# Mutations of an antibody Fv against a bacterial plasmid stabilization protein

A helical tryptophan, the only one in the sequence, marks the binding site on the target, a bacterial plasmid stabilization protein. Aliphatic side chains lie beside it, and the same helix leads back to an acidic stretch near the N-terminus.

Target sequence: MTDSAEQDLVDIWCFIAQDNRRAASKLIREIEGRFATVQAHPEIGPRRERLAPGLRAHFHRDYVLYYLFTDEEVIIVRVVHGARDVRALTFDEGTQ

Starting Fv: VH: EVQLVQSGAEVKKPGESLKISCKGSGYNVADYRLGWVRQMPGKGLEWMGIIRMSHGYSRYSPSFQGQVTISADKSITTAYLQWSSLKASDTAMYYCAREGSILQPKNNQLWGQGTLVTVSS VL: DIVMTQTPLSSPVTLGQPASISCRSSQSLPEFLDRRFLSWLQQRPGQPPRLLIYEASNRASGVPDRFSGSGAGTDFTLKISRVEAEDVGVYYCMQNFYFPYTFGGGTKVEIK

All structures and binding outcomes described here come from computation rather than experiment. Binder residues carry the prefix VH or VL, and unprefixed residues belong to the target. Numbering is sequential along each chain and follows no antibody scheme.

In the starting model, CDR-H2 and CDR-H3 meet the target's N-terminal residues, while CDR-L1 and CDR-L3 cover Val10, Trp13 and Cys14. Each variant is built on and compared with the reference, the best design up to that point.

## 1. VH Gly56Tyr

VH Gly56, in CDR-H2, only grazes Gly94 and Thr95 near the target's C-terminus. What VH Gly56Tyr produces is essentially unaltered predicted binding, and the starting design remains the reference.

The new ring rests against Gln96, but VH Ser58 loses its backbone hydrogen bond to Glu93. The gains and losses may simply cancel.

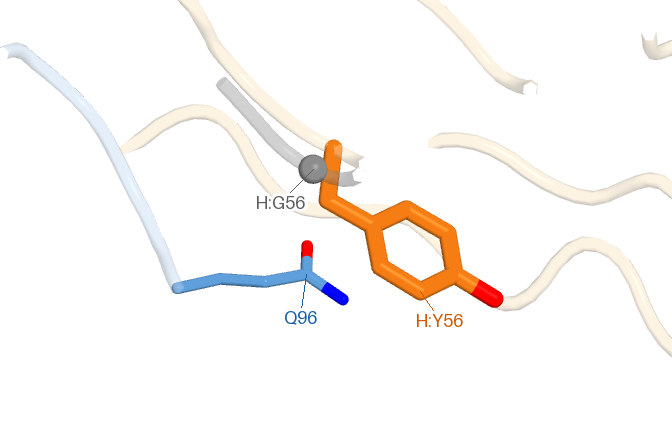
VH Gly56Tyr beside Gln96, with the old side chain in gray, the new one in orange and the target in blue. Here and below, any dashes link polar atoms that lie close in one sampled model; only those that persist from model to model count as bonds in the text.

## 2. VL Phe99Leu

VL Phe99, in CDR-L3, hydrogen-bonds to Gln7 through its backbone. The predicted effect of VL Phe99Leu on affinity is beneficial, and this variant becomes the reference.

Leucine keeps the bond and also packs against Gln7, suggesting that a branched aliphatic group fits here better than a ring. Other contacts shift as well, with VH Arg59 leaving Gln7 and bonding to Ser4.

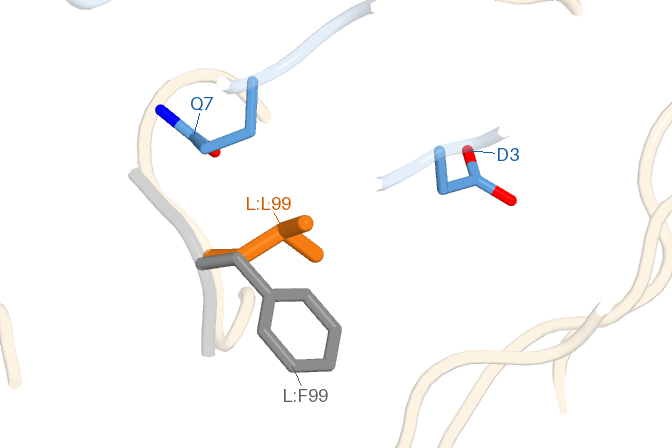
VL Phe99Leu with target Asp3 and Gln7.

## 3. VL Tyr98Asn

The neighboring VL Tyr98 lies against Val10 and Cys14. VL Tyr98Asn gives a worse predicted binder and is set aside.

Asparagine forms a hydrogen bond to Gln7 but gives up the nonpolar contacts. That bond apparently does not repay the lost coverage of the helix.

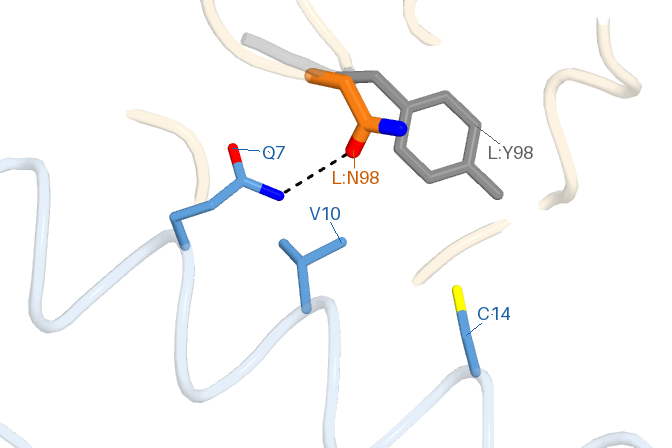
VL Tyr98Asn with target Gln7, Val10 and Cys14.

## 4. VL Phe32Tyr + VL Phe97Trp + VL Leu99Thr

VL Phe32, in CDR-L1, sits among Val10, Trp13 and Ile28. In CDR-L3, VL Phe97 covers Val10 and Cys14, and VL Leu99 holds Gln7. The triply mutated form is predicted to grip the target far less tightly, and the reference stands.

No reliable pose emerges, so contacts cannot explain the loss. Crowding by the enlarged aromatics is plausible, but no mutation can be singled out.

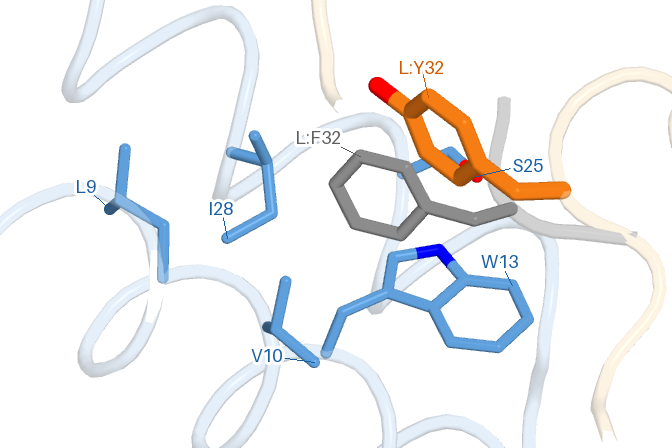
VL Phe32Tyr with target Leu9, Val10, Trp13, Ser25 and Ile28.

## 5. VH His55Gly + VH Gly56Leu + VH Leu103Asn

VH His55 bonds to the Met1 backbone and touches Thr2 and Ile75, while VH Gly56 skims Gly94. VH Leu103, in CDR-H3, contacts Met1, Glu6 and Leu9, and its backbone bonds to Glu6. This variant is computed to be a much weaker binder than the reference and is dropped.

Its placement on the target is uncertain. Removing the histidine ring or making a hydrophobic contact polar could each be costly.

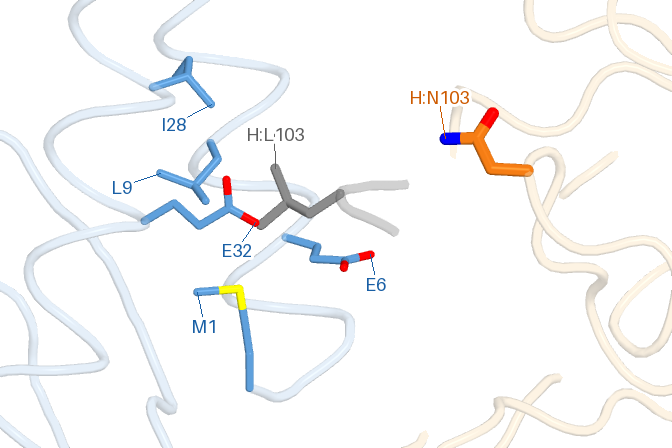
VH Leu103Asn, laid onto the earlier design's pose, with target Met1, Glu6, Leu9, Ile28 and Glu32.

## 6. VH Tyr57Asn + VH Arg59Lys + VH Leu103Pro

In CDR-H2, VH Tyr57 spans Thr2, Ile75, Val77 and Glu93, and VH Arg59 touches Asp3 and bonds to Ser4. VH Leu103 lies against Met1, Glu6 and Leu9. In simulations of the complex, the variant is predicted to bind far less favorably than the reference, which is retained.

The bound geometry is unresolved. Loss of the broad aromatic surface and a proline constraint on CDR-H3 are both possible causes.

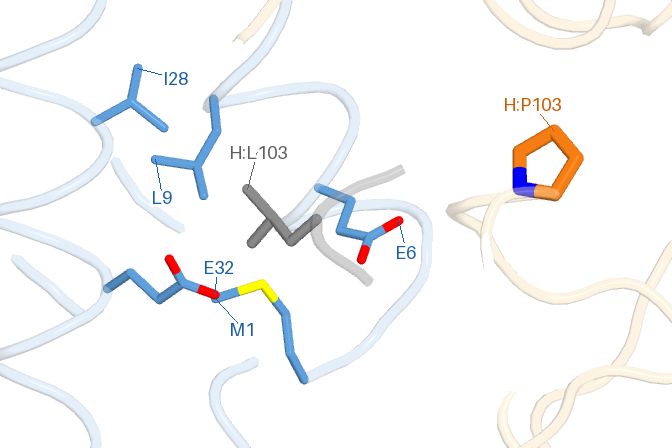
VH Leu103Pro, superposed on the earlier design's pose, with target Met1, Glu6, Leu9, Ile28 and Glu32.

## 7. VL Leu99Gly

VL Leu99 engages Gln7 through both packing and a backbone hydrogen bond. VL Leu99Gly produces weaker predicted binding, so leucine stays.

The bond survives, but the packing disappears and the VH salt bridges to Asp3 and Glu6 rearrange. Neither glycine nor phenylalanine packs appreciably on Gln7, which may explain the preference for leucine over both.

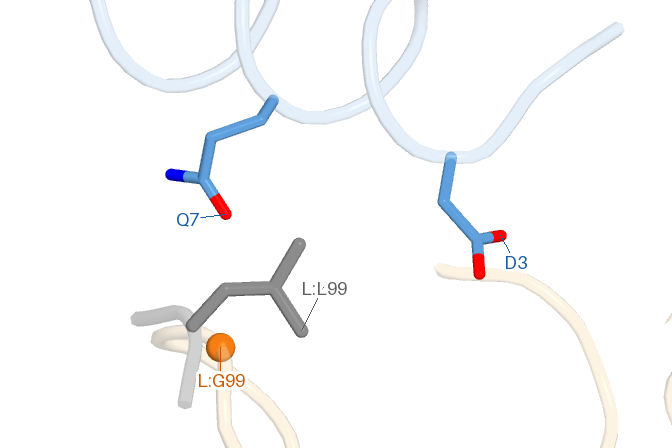
VL Leu99Gly with target Asp3 and Gln7.

## 8. VL Phe32Leu

VL Phe32 occupies the hydrophobic patch formed by Val10, Trp13 and Ile28. The expected effect of VL Phe32Leu on affinity is detrimental, and phenylalanine is kept.

Leucine still meets Val10 and Trp13 but no longer reaches Ile28. Hydrophobicity alone seems insufficient, and the ring's length and flat face probably fill the patch more completely.

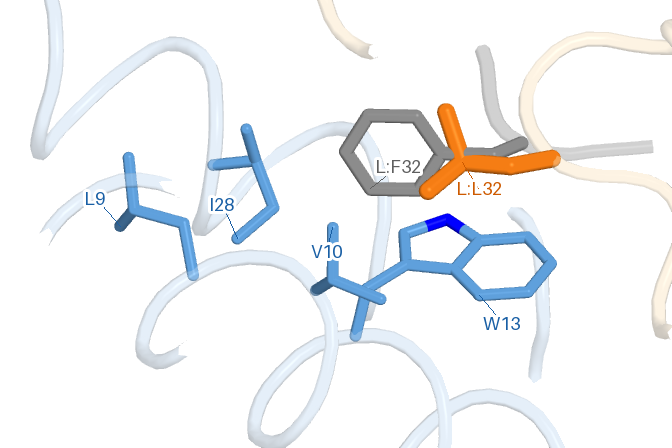
VL Phe32Leu with target Leu9, Val10, Trp13 and Ile28.

## 9. VH His55Ala

VH His55 lies against Thr2 and the strand residue Ile75 while hydrogen-bonding to the Met1 backbone. VH His55Ala gives a far worse predicted binder and is not carried forward.

The complex cannot be modelled with confidence, but here a single mutation is responsible. The imidazole likely anchors the target's N-terminus by combining packing with hydrogen bonding, which a methyl group cannot do. Its removal could also suffice to explain variant 5.

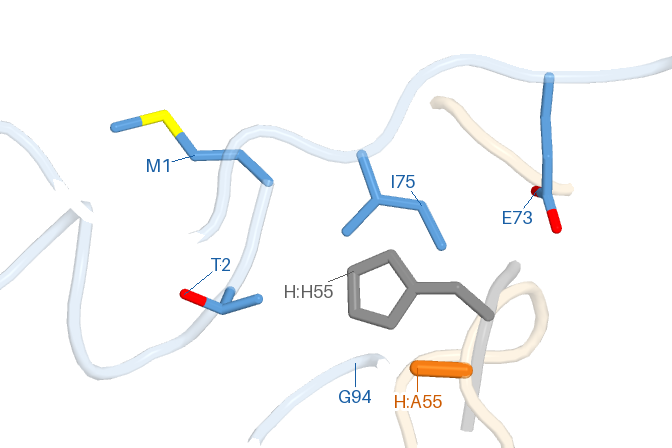
VH His55Ala with target Met1, Thr2, Glu73, Ile75 and Gly94.

## 10. VH Arg52Tyr + VL Phe97Leu + VL Tyr98Arg

VH Arg52, in CDR-H2, forms salt bridges with Asp3 and Glu6 and bonds to the Met1 backbone. VL Phe97 and VL Tyr98 both cover Val10 and Cys14. This form of the binder is predicted to grip the target more tightly and becomes the reference.

VH Tyr52 packs along Thr2, Asp3 and Glu6, bonding to Glu6 and the Asp3 backbone. VL Leu97 touches Val10 and adds a backbone bond to Gln7. VL Arg98 also touches Val10, bonds to Gln7 and forms a salt bridge with Asp11. Unlike asparagine, arginine adds polar contacts while retaining some packing, which may help, although the individual contributions are not separated.

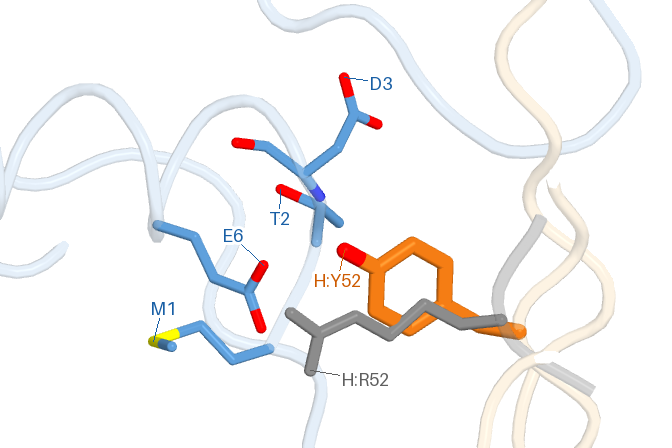
VH Arg52Tyr with target Met1, Thr2, Asp3 and Glu6.

## 11. VH Ser58Asp + VH Ser101Asn + VL Arg98Leu

VH Ser58 and VH Ser101 make only glancing contact with Gly94 and Glu6, respectively, whereas VL Arg98 engages Gln7, Val10 and Asp11. The variant is modelled as a much weaker binder than the reference and is discarded.

There is no dependable structure to inspect. Leucine cannot pair with Asp11, and an added carboxylate may be repelled by this acidic surface, but either explanation is tentative.

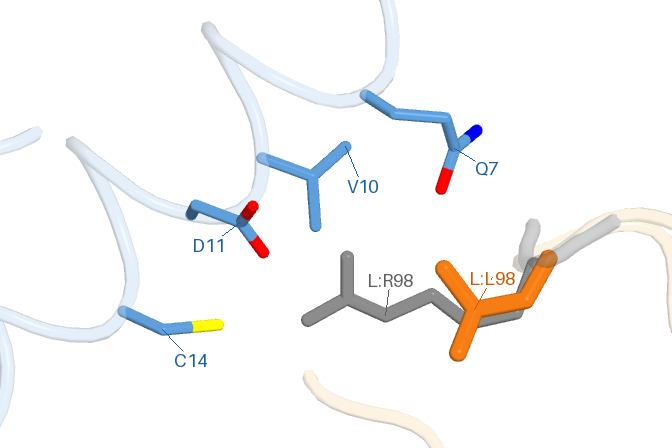
VL Arg98Leu, laid onto the earlier design's pose, with target Gln7, Val10, Asp11 and Cys14.

## 12. VH Ser58Asn + VL Leu97Gln

VH Ser58 brushes Gly94, and VL Leu97 packs against Val10 while its backbone bonds to Gln7. The variant is predicted to bind less favorably than the reference, and neither mutation is kept.

VH Asn58 remains peripheral. VL Gln97 retains the backbone bond but loses Val10, and VH Tyr52 loses its hold on Glu6. A polar amide is probably a poor partner for valine, though the pair is only tested together.

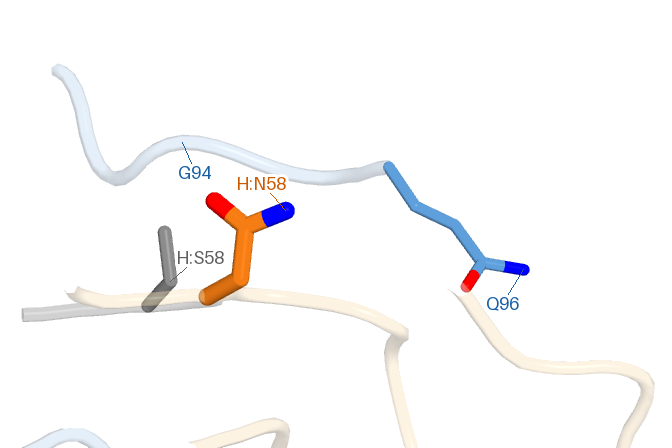
VH Ser58Asn with target Gly94 and Gln96.

## 13. VH Tyr52Arg + VH Gly56Ser

VH Tyr52 contacts Thr2, Asp3 and Glu6 without offering a charge, and VH Gly56 lies at the edge of Gly94. What the two mutations produce is tighter predicted binding, making this the new reference.

VH Arg52 again bridges Asp3 and Glu6 and bonds to the Met1 backbone, while VH Ser56 scarcely meets the target. Elsewhere, VH Arg33 switches from Glu6 to Asp3, VH Arg59 releases Asp3, and VH Gln104 bonds to Glu32. Charge complementarity is the likeliest reason for the gain, although serine may influence the loop. This suggests that variant 10 owes its advantage to the VL mutations.

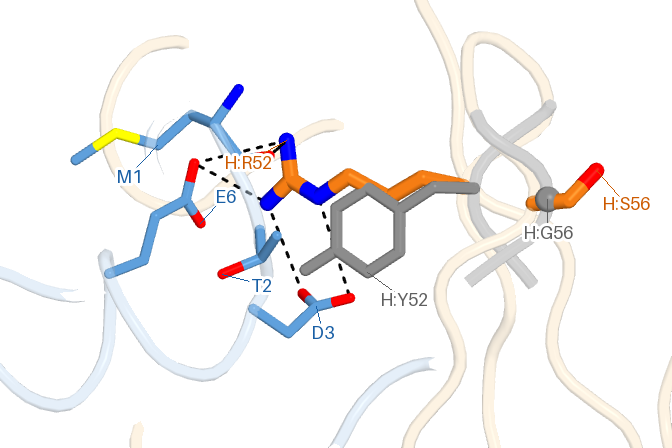
VH Tyr52Arg + VH Gly56Ser with target Met1, Thr2, Asp3 and Glu6.

## 14. VH Arg52Tyr + VH Lys106Asn + VL Arg98Lys

VH Arg52 pairs with Asp3 and Glu6, and VL Arg98 with Asp11. VH Lys106, in CDR-H3, has no persistent target contact. This form is expected to grip the target far less tightly, leaving the reference unchanged.

VL Lys98 preserves the Asp11 salt bridge, and VH Asn106 finds no steady partner. VH Tyr52 touches Thr2 and Asp3 but cannot form salt bridges, and VH His55 loses Met1 and Thr2. A loosened hold on the N-terminus may be responsible. Tyrosine is accommodated in variant 10, however, so it cannot be assigned the whole loss.

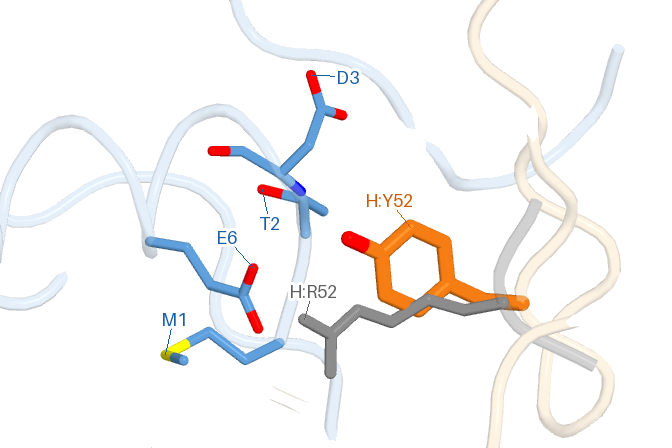
VH Arg52Tyr beside target Met1, Thr2, Asp3 and Glu6.

## 15. VL Glu31Leu

VL Glu31, in CDR-L1, forms a salt bridge with Arg21. The predicted effect of VL Glu31Leu on affinity is detrimental, and glutamate is retained.

Leucine packs against Trp13 instead. The added nonpolar contact appears to be worth less than the charge pair it replaces.

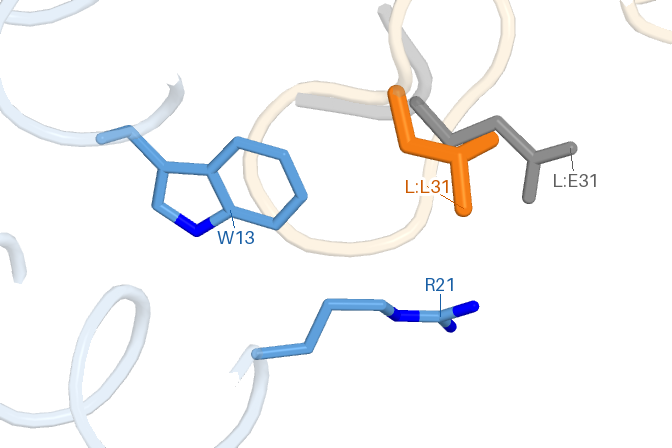
VL Glu31Leu with target Trp13 and Arg21.

## Final design and preferences of the target

The best design overall is variant 13, which differs from the start by VH Gly56Ser + VL Phe97Leu + VL Tyr98Arg + VL Phe99Leu. It is predicted to bind far better than the starting Fv, and its interface is modelled with confidence.

Final Fv: VH: EVQLVQSGAEVKKPGESLKISCKGSGYNVADYRLGWVRQMPGKGLEWMGIIRMSHSYSRYSPSFQGQVTISADKSITTAYLQWSSLKASDTAMYYCAREGSILQPKNNQLWGQGTLVTVSS VL: DIVMTQTPLSSPVTLGQPASISCRSSQSLPEFLDRRFLSWLQQRPGQPPRLLIYEASNRASGVPDRFSGSGAGTDFTLKISRVEAEDVGVYYCMQNLRLPYTFGGGTKVEIK

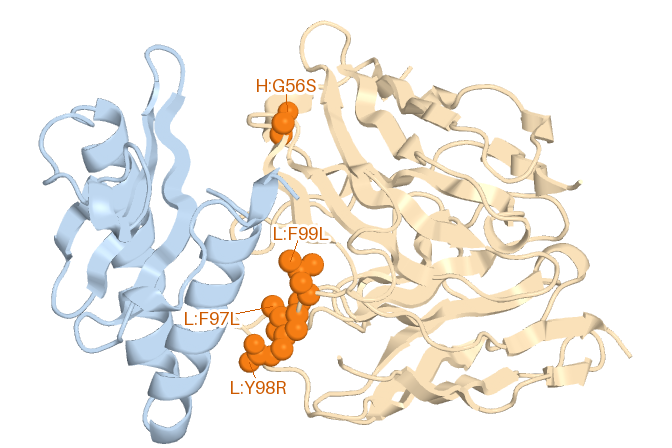
The final complex, with the target in pale blue, the binder in pale orange and the side chains that differ from the start as orange spheres.

At the target's N-terminus, the predictions favor histidine at VH 55, against Met1, Thr2 and Ile75, and positive charge facing Asp3 and Glu6, supplied by VH Arg52 with help from VH Arg33. VH Tyr57 and VH Leu103 provide the surrounding packing, although their importance is inferred only from combined mutations.

Along the helix, they favor phenylalanine at VL 32 for the patch of Leu9, Val10, Trp13 and Ile28, and leucines at VL 97 and VL 99 against Val10 and Gln7. Charged target residues nearby are best met by opposite charges, with VL Arg98 facing Asp11 and VL Glu31 facing Arg21.

The predictions disfavor shrinking VH His55, VL Phe32 or VL Leu99, placing a short polar residue at VL 98, and trading the VL Glu31 salt bridge for hydrophobic contact. An aromatic ring at the peripheral VH 56 brings no expected gain.